# A helical minibinder against a bacterial ABM domain-containing protein

The target, a bacterial ABM domain-containing protein: MAFVVAATWKAKEGEEKRVEETIRIMTPLSRAEEGNLFYQAQVSPEDPRTFFLYEQYVDEAGYEAHKATSYFQENVFDYIIEYLEERSVKTYTTIDV

The starting binder, 63 residues long: GMTLEEFERELRAILDKYPVDSEEALDEFEKLVARAAKENPSDDFIAQVLKIFFRLFDEARAR

In silico complex, binder last:
Amino acid sequence: MAFVVAATWKAKEGEEKRVEETIRIMTPLSRAEEGNLFYQAQVSPEDPRTFFLYEQYVDEAGYEAHKATSYFQENVFDYIIEYLEERSVKTYTTIDV
Amino acid sequence: GMTLEEFERELRAILDKYPVDSEEALDEFEKLVARAAKENPSDDFIAQVLKIFFRLFDEARAR
């Protein structure tokens, strides 16, 4: 059973490239975290300002550790949030079949 | 492991070689950040790496 995070980031108009770059450099850092099982971002084919980040962690504590990293708190979250029009985060656990 | 001075030097070299929004620059940024984090996995070092990256990225895009 994995802890799932589904985040949607909608870039402000004109900031699509900035959001993509942030995601591209965050991805290898997030994947290197001990508690991370999967990290993949997508961009909407209908709306290039809408990004979907799909993440899996060993458990909820793994996700809390991700959010607690200095690089997430200080550089990515504090930096990119000013360039987002909307941000949502939903959590799940896997149905392991 | 990589130092912050070495990181900034390599990042500036990428920015000197490629337009900041080119596919070549984007690929090189991703590789550089990944290597820096692998060579020095401390949370503080990685946070400082990202501060340097975003600062120089923003400066280059503003031109």

The site is largely helical. Target I25, P28, L29 and Y71 form a hydrophobic center, with the charged R18, E21 and R24 on one flank and S70, E74, N75 and Y79 along another. The binder lays its second and third helices across this surface, placing V33, I46, L50, F53 and F54 over the middle and polar side chains around the rim.

All the structures and binding effects here come from structure prediction, so they are presumably sensible estimates, but none is a measurement. Each trial is compared with the parent sequence, meaning the best design up to that point.

## Trial 1: D16E, L26M, D58P

In the binder, D16 on helix 1 has no steady target contact, while L26 on helix 2 rests against target E21 and R24. Binder D58, on helix 3, forms a salt bridge with target R18 and a hydrogen bond with Y79. Together the substitutions are predicted to be neutral, and the parent sequence stays.

The methionine additionally reaches target I25. The proline still leans on target Y79 but gives up both polar bonds, and proline generally strains a helix, so a gain and a loss may be cancelling.

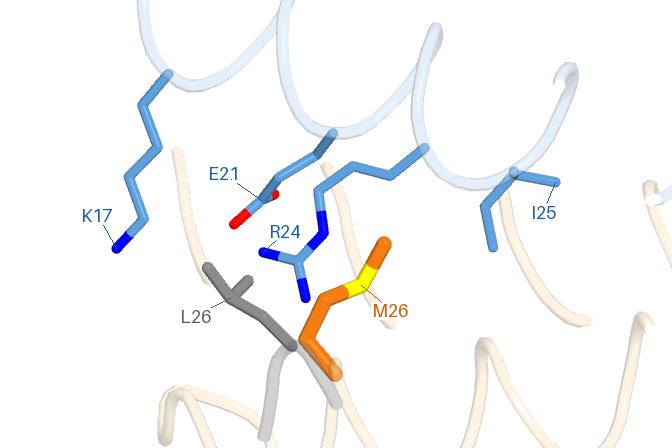
L26M beside target K17, E21, R24 and I25, with the old side chain gray, the new one orange and target residues blue. Only one of the repeated predictions is pictured each time, with dashes for its possible hydrogen bonds; some don't hold up in repeat predictions, and the text doesn't count them.

## Trial 2: K31E, A34E, F57R

On binder helix 2, K31 makes no lasting contact and A34 touches target P28. On helix 3, F57 lies against target R18 and E21. The variant scores level with the parent sequence and is set aside.

Binder E34 keeps the contact with target P28, while R57 only grazes target E21. Nearby, binder R61 gains a salt bridge to that glutamate and binder D58 loses its hydrogen bond to target Y79, perhaps an even trade.

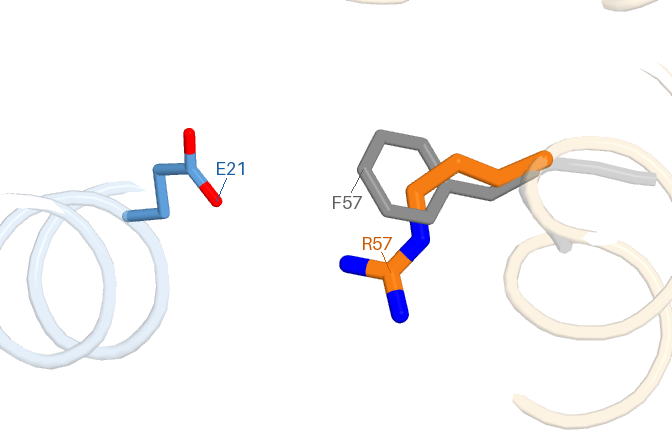
F57R near target E21, with the old binder laid onto the new pose.

## Trial 3: E23Q, I46M, A47T

Binder E23, on helix 2, pairs with target R24. On helix 3, I46 sits against target L29 and Y71, and A47 against target S70 and Y71, with a backbone hydrogen bond to N75. This combination is predicted to impair binding and is dropped.

No reliable pose emerges. Larger side chains may crowd the close approach of helix 3, or the lost charge may matter, but these effects cannot be separated.

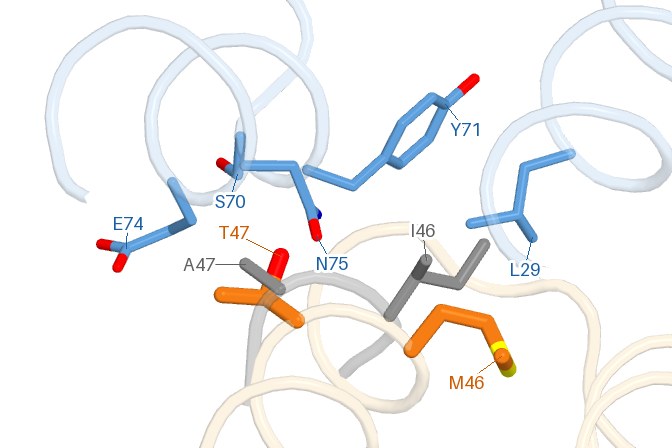
A47T and I46M with target L29, S70, Y71, E74 and N75.

## Trial 4: K51S

K51, on binder helix 3, makes a salt bridge with target E74 and a backbone hydrogen bond with N75. Serine leaves predicted binding about the same, so the lysine stays.

The short side chain hardly reaches target E74. That suggests the salt bridge is worth little, as is common for ion pairs open to water.

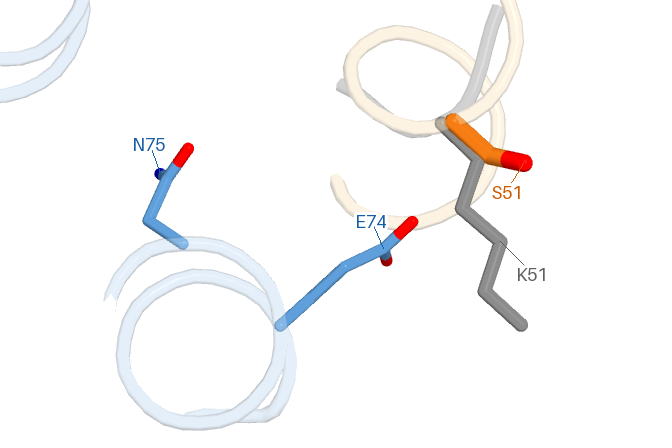
K51S next to target E74 and N75.

## Trial 5: F53I, D58V

Both positions are on binder helix 3, where F53 covers target I25 and D58 bonds to target R18 and Y79. The pair scores far below the parent sequence and is discarded.

The binder can no longer be placed with confidence. Two β-branched residues may weaken the helix, and isoleucine may not fill the ring's space. Losing binder D58 is tolerated in trial 1, which casts some suspicion on F53I, although neither substitution is tested alone.

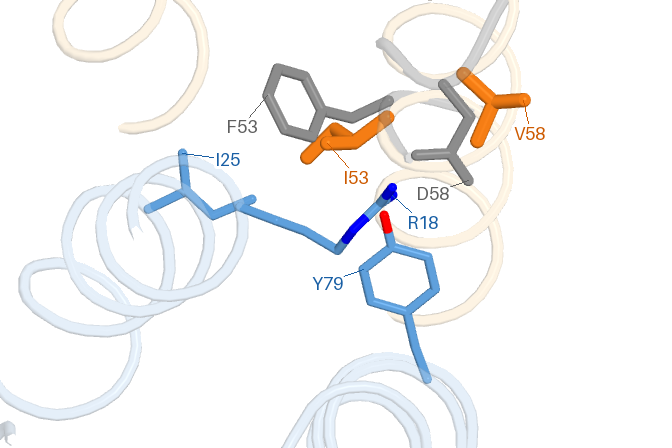
D58V and F53I with target R18, I25 and Y79, the variant laid onto the earlier design's pose.

## Trial 6: F54I, R61E

Binder F54 nestles among target T22, I25, N75 and Y79. Near the end of the same helix, R61 lies close to the like-charged target R18. The two substitutions are expected to hurt and are not kept.

The pose is too uncertain to read. Reversing the charge should ease repulsion from target R18, so any such relief seems outweighed, whether by the missing ring or by another cost of the glutamate.

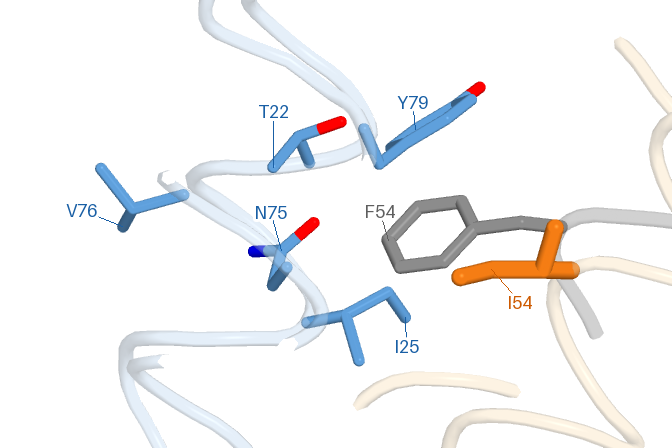
F54I among target T22, I25, N75, V76 and Y79.

## Trial 7: F29K

F29, on binder helix 2, just brushes target E21. Lysine here is predicted to be neutral, and the parent sequence is unchanged.

It forms a salt bridge with target E21, but binder A34 loses touch with target P28 and binder D58 loses its hydrogen bond to target Y79. The new ion pair may merely offset those losses.

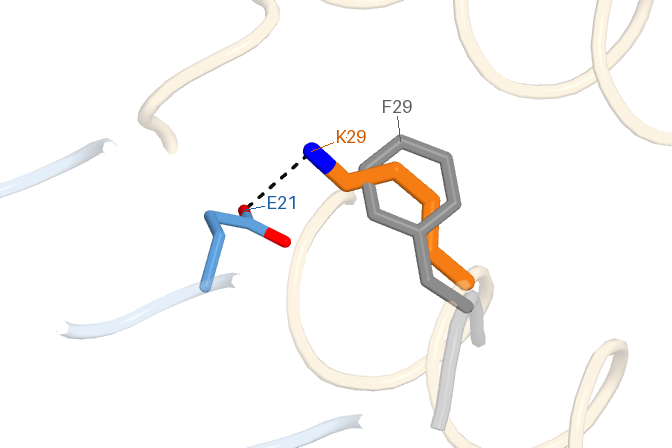
F29K beside target E21.

## Trial 8: D43T

Early in binder helix 3, D43 sits against target S70 and hydrogen-bonds to both its side chain and its backbone. The substitution is predicted to be deleterious, so aspartate remains.

There is no dependable pose to inspect. A threonine hydroxyl probably cannot reproduce the carboxylate's hold on the serine, which may anchor this end of the helix.

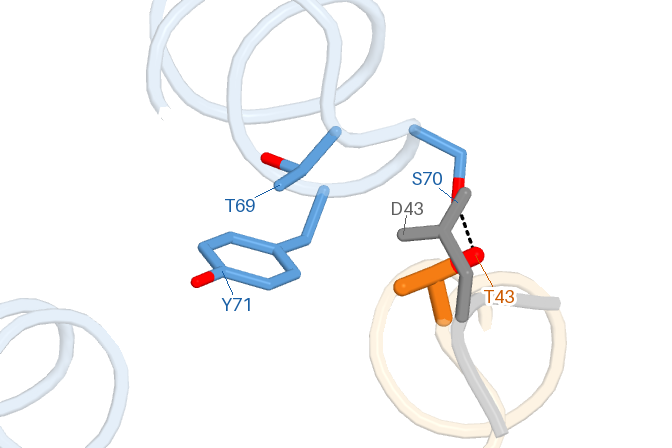
D43T with target T69, S70 and Y71.

## Trial 9: K51T

This substitution again replaces the binder lysine that pairs with target E74. The variant scores about even with the parent sequence and is not adopted.

Threonine makes a hydrogen bond to target E74 instead. With lysine, serine and threonine all faring alike, the position appears permissive.

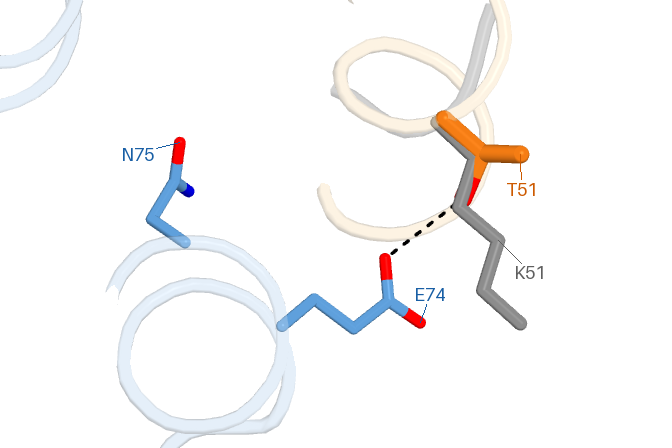
K51T next to target E74 and N75.

## Trial 10: L26M

Binder L26, which rests on target E21 and R24, now changes by itself. Methionine is predicted to improve binding, and this variant becomes the parent sequence.

Binder M26 keeps both contacts and extends to target E20. Its longer, flexible chain probably fits better along the aliphatic stems of these charged residues. In hindsight, the other substitutions in trial 1 may have masked this benefit.

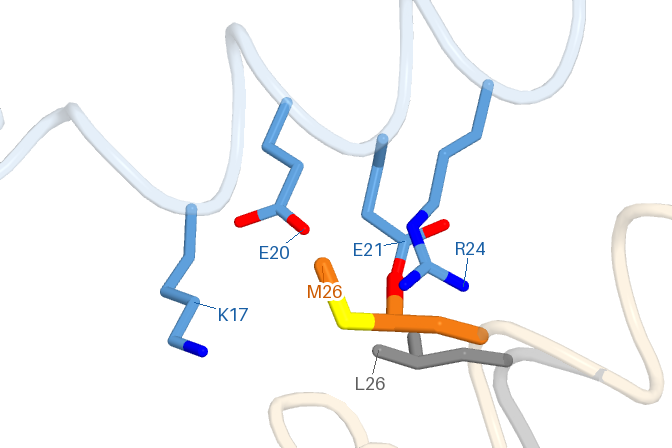
L26M against target K17, E20, E21 and R24.

## Trial 11: M26L, A34E, D43E

In the new parent sequence, binder M26 spans target E20, E21 and R24, and binder A34 touches target P28. Binder D43 bonds to target S70 and also meets T69. The variant scores below the parent sequence and is dropped.

Leucine no longer reaches target E20, while binder E34 still touches target P28. Binder E43 keeps the hydrogen bond to the backbone of target S70 but loses the one to its side chain, and binder A47 slips off that serine. A new salt bridge from binder E23 to target K17 apparently cannot compensate. Undoing L26M might suffice to explain the result, though glutamate may also be too long at position 43.

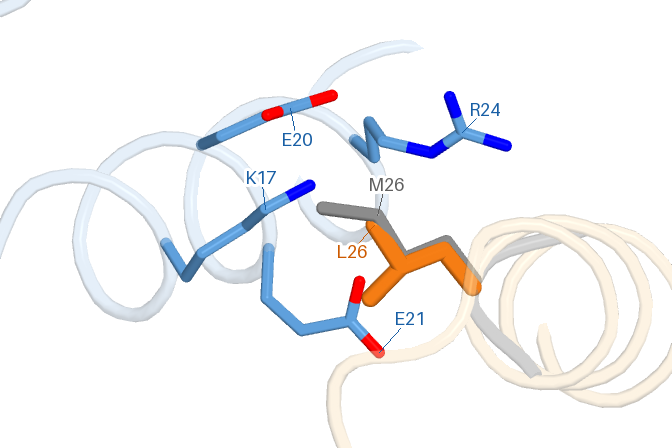
M26L with target K17, E20, E21 and R24.

## Trial 12: A47E, F57L

On binder helix 3, A47 abuts target S70, and F57 lies over target R18 and E21. Changing both is predicted to diminish binding, and neither substitution is retained.

The glutamate still touches target S70 but brings negative charge near target E74, while the leucine finds no steady partner. The salt bridge from binder D58 to target R18 also disappears. Repulsion and lost packing are both plausible causes.

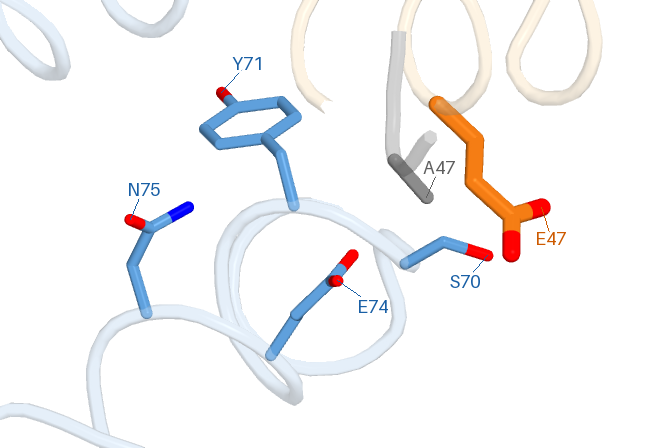
A47E near target S70, Y71, E74 and N75.

## Trial 13: L50M, F54S, D58L

These positions line one face of binder helix 3. L50 contacts target L29 and Y71, F54 contacts target N75 and Y79, and D58 bonds to target R18 and Y79. The set is predicted to be strongly deleterious and is rejected.

No trustworthy pose remains. Removing a large ring together with the neighboring polar bonds probably undermines this face, though each substitution's share is unknown.

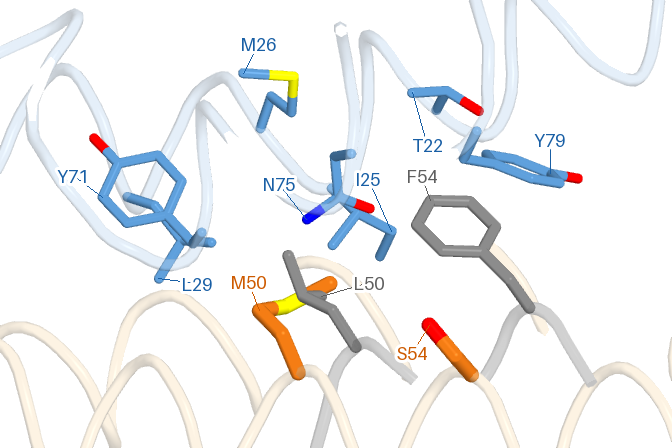
L50M and F54S facing target T22, I25, L29, Y71, N75 and Y79.

## Trial 14: M26L, A34E, F57R

Binder M26 lies along target E20, E21 and R24, binder A34 meets target P28, and binder F57 covers target R18 and E21. These substitutions are expected to hurt, so the parent sequence stands.

Leucine now touches only target R24, while the glutamate stays on target P28. Binder R57 and R61 both form salt bridges to target E21, but binder D58 loses its bridge to target R18. Since A34E and F57R belong to a neutral set in trial 2, losing the methionine is the likeliest cause.

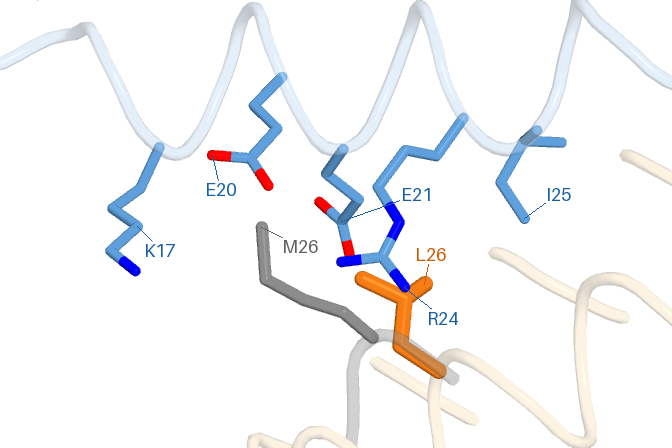
M26L beside target K17, E20, E21, R24 and I25.

## Trial 15: D21E

Binder D21, in the loop before helix 2, rests against target K17. Lengthening it to glutamate is predicted to be beneficial, and the substitution is carried forward.

The new side chain touches the same lysine, so the contacts do not explain the gain. The extra methylene may simply allow a more comfortable approach.

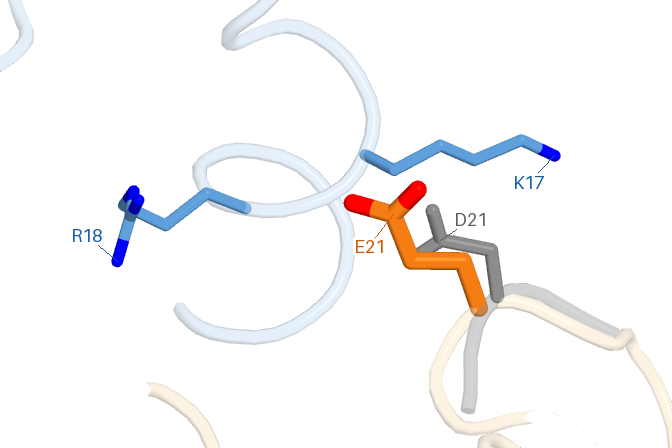
Binder D21E near target K17 and R18.

## Trial 16: E10R, F57Y

E10, on binder helix 1, has no stable contact with the target, whereas binder F57 lies against target R18 and E21. The variant scores above the parent sequence and replaces it.

Binder R10 likewise finds no target partner, and Y57 keeps the phenylalanine's neighbors. Tyrosine preserves the ring and adds a hydroxyl that may suit this charged rim, but no new hydrogen bond appears, and an indirect contribution from E10R is possible.

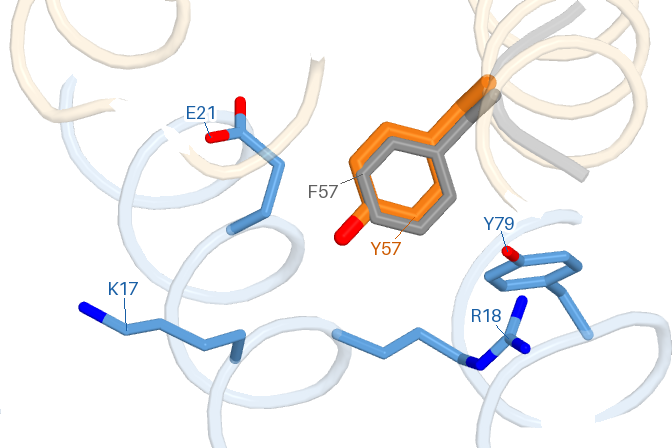
F57Y among target K17, R18, E21 and Y79.

## Trial 17: R61E

Binder R61 now hydrogen-bonds to the backbone of target G14 and forms a salt bridge with E15, while remaining near target R18. Reversing its charge is predicted to impair binding, and the arginine is kept.

The glutamate makes no lasting target contact. The arginine's hold on that target loop seems to be worth more than relief from the neighboring positive charge.

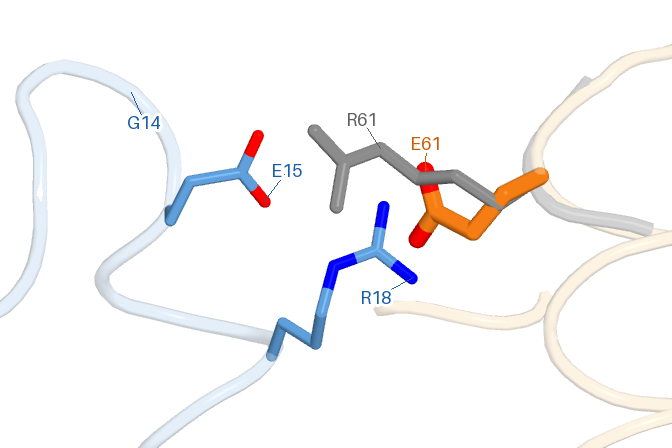
R61E with target G14, E15 and R18.

## Trial 18: D27E, E30V, R35Q

All three sit on binder helix 2, where D27 grazes target R24, E30 forms a salt bridge with it, and R35 has no steady target contact. Together the substitutions are predicted to boost binding, and all are kept.

Binder E27 still only skims target R24 and binder Q35 stays out of contact, but the valine settles against target P28. Binder E21 gains a backbone hydrogen bond to target K17, and binder E23 no longer sits near the like-charged target E20. Trading a rim salt bridge for nonpolar packing is a plausible explanation, although E30V is not isolated.

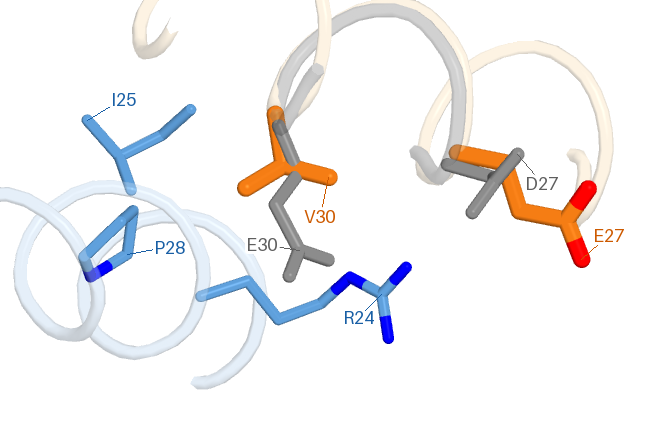
E30V and D27E with target R24, I25 and P28.

## The final design and what the target wants

The best design comes from trial 18. It carries E10R, D21E, L26M, D27E, E30V, R35Q and F57Y, scores far above the starting binder, and has a confidently predicted interface.

Its sequence: GMTLEEFERRLRAILDKYPVESEEAMEEFVKLVAQAAKENPSDDFIAQVLKIFFRLYDEARAR

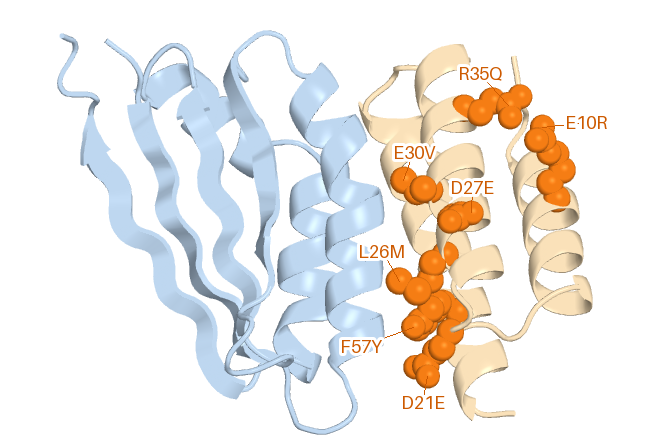
The whole final complex, with the target pale blue, the binder pale orange and side chains that differ from the start as orange spheres.

The predictions favor a hydrophobic center with large aromatic side chains. Binder I46 and L50 cover target L29 and Y71, binder V33 and F53 cover target I25, and binder F54 lies against target E74, N75 and Y79. Every variant that replaces F53, F54 or the small A47 scores lower, though always with other substitutions present.

On the charged flank, they favor side chains that lie along the target's own. The clearest case is methionine at binder position 26, across target E20, E21 and R24. Glutamate at binder position 21 is preferred to aspartate beside target K17. Tyrosine at 57, over target R18 and E21, and valine at 30, on target P28, are supported as parts of combinations.

Polar anchors appear to hold the ends of helix 3, with binder D43 on target S70 and binder R61 on target E15. Binder D58 links target R18 and Y79, although its own value is never isolated. Other salt bridges seem to count for less, since removing one at binder position 51 or adding one at 29 changes little.

On these predictions, the things to avoid in the binder are shrinking the central aromatics, putting bulk or negative charge at position 47, replacing D43, reversing the charge of R61 and returning M26 to leucine.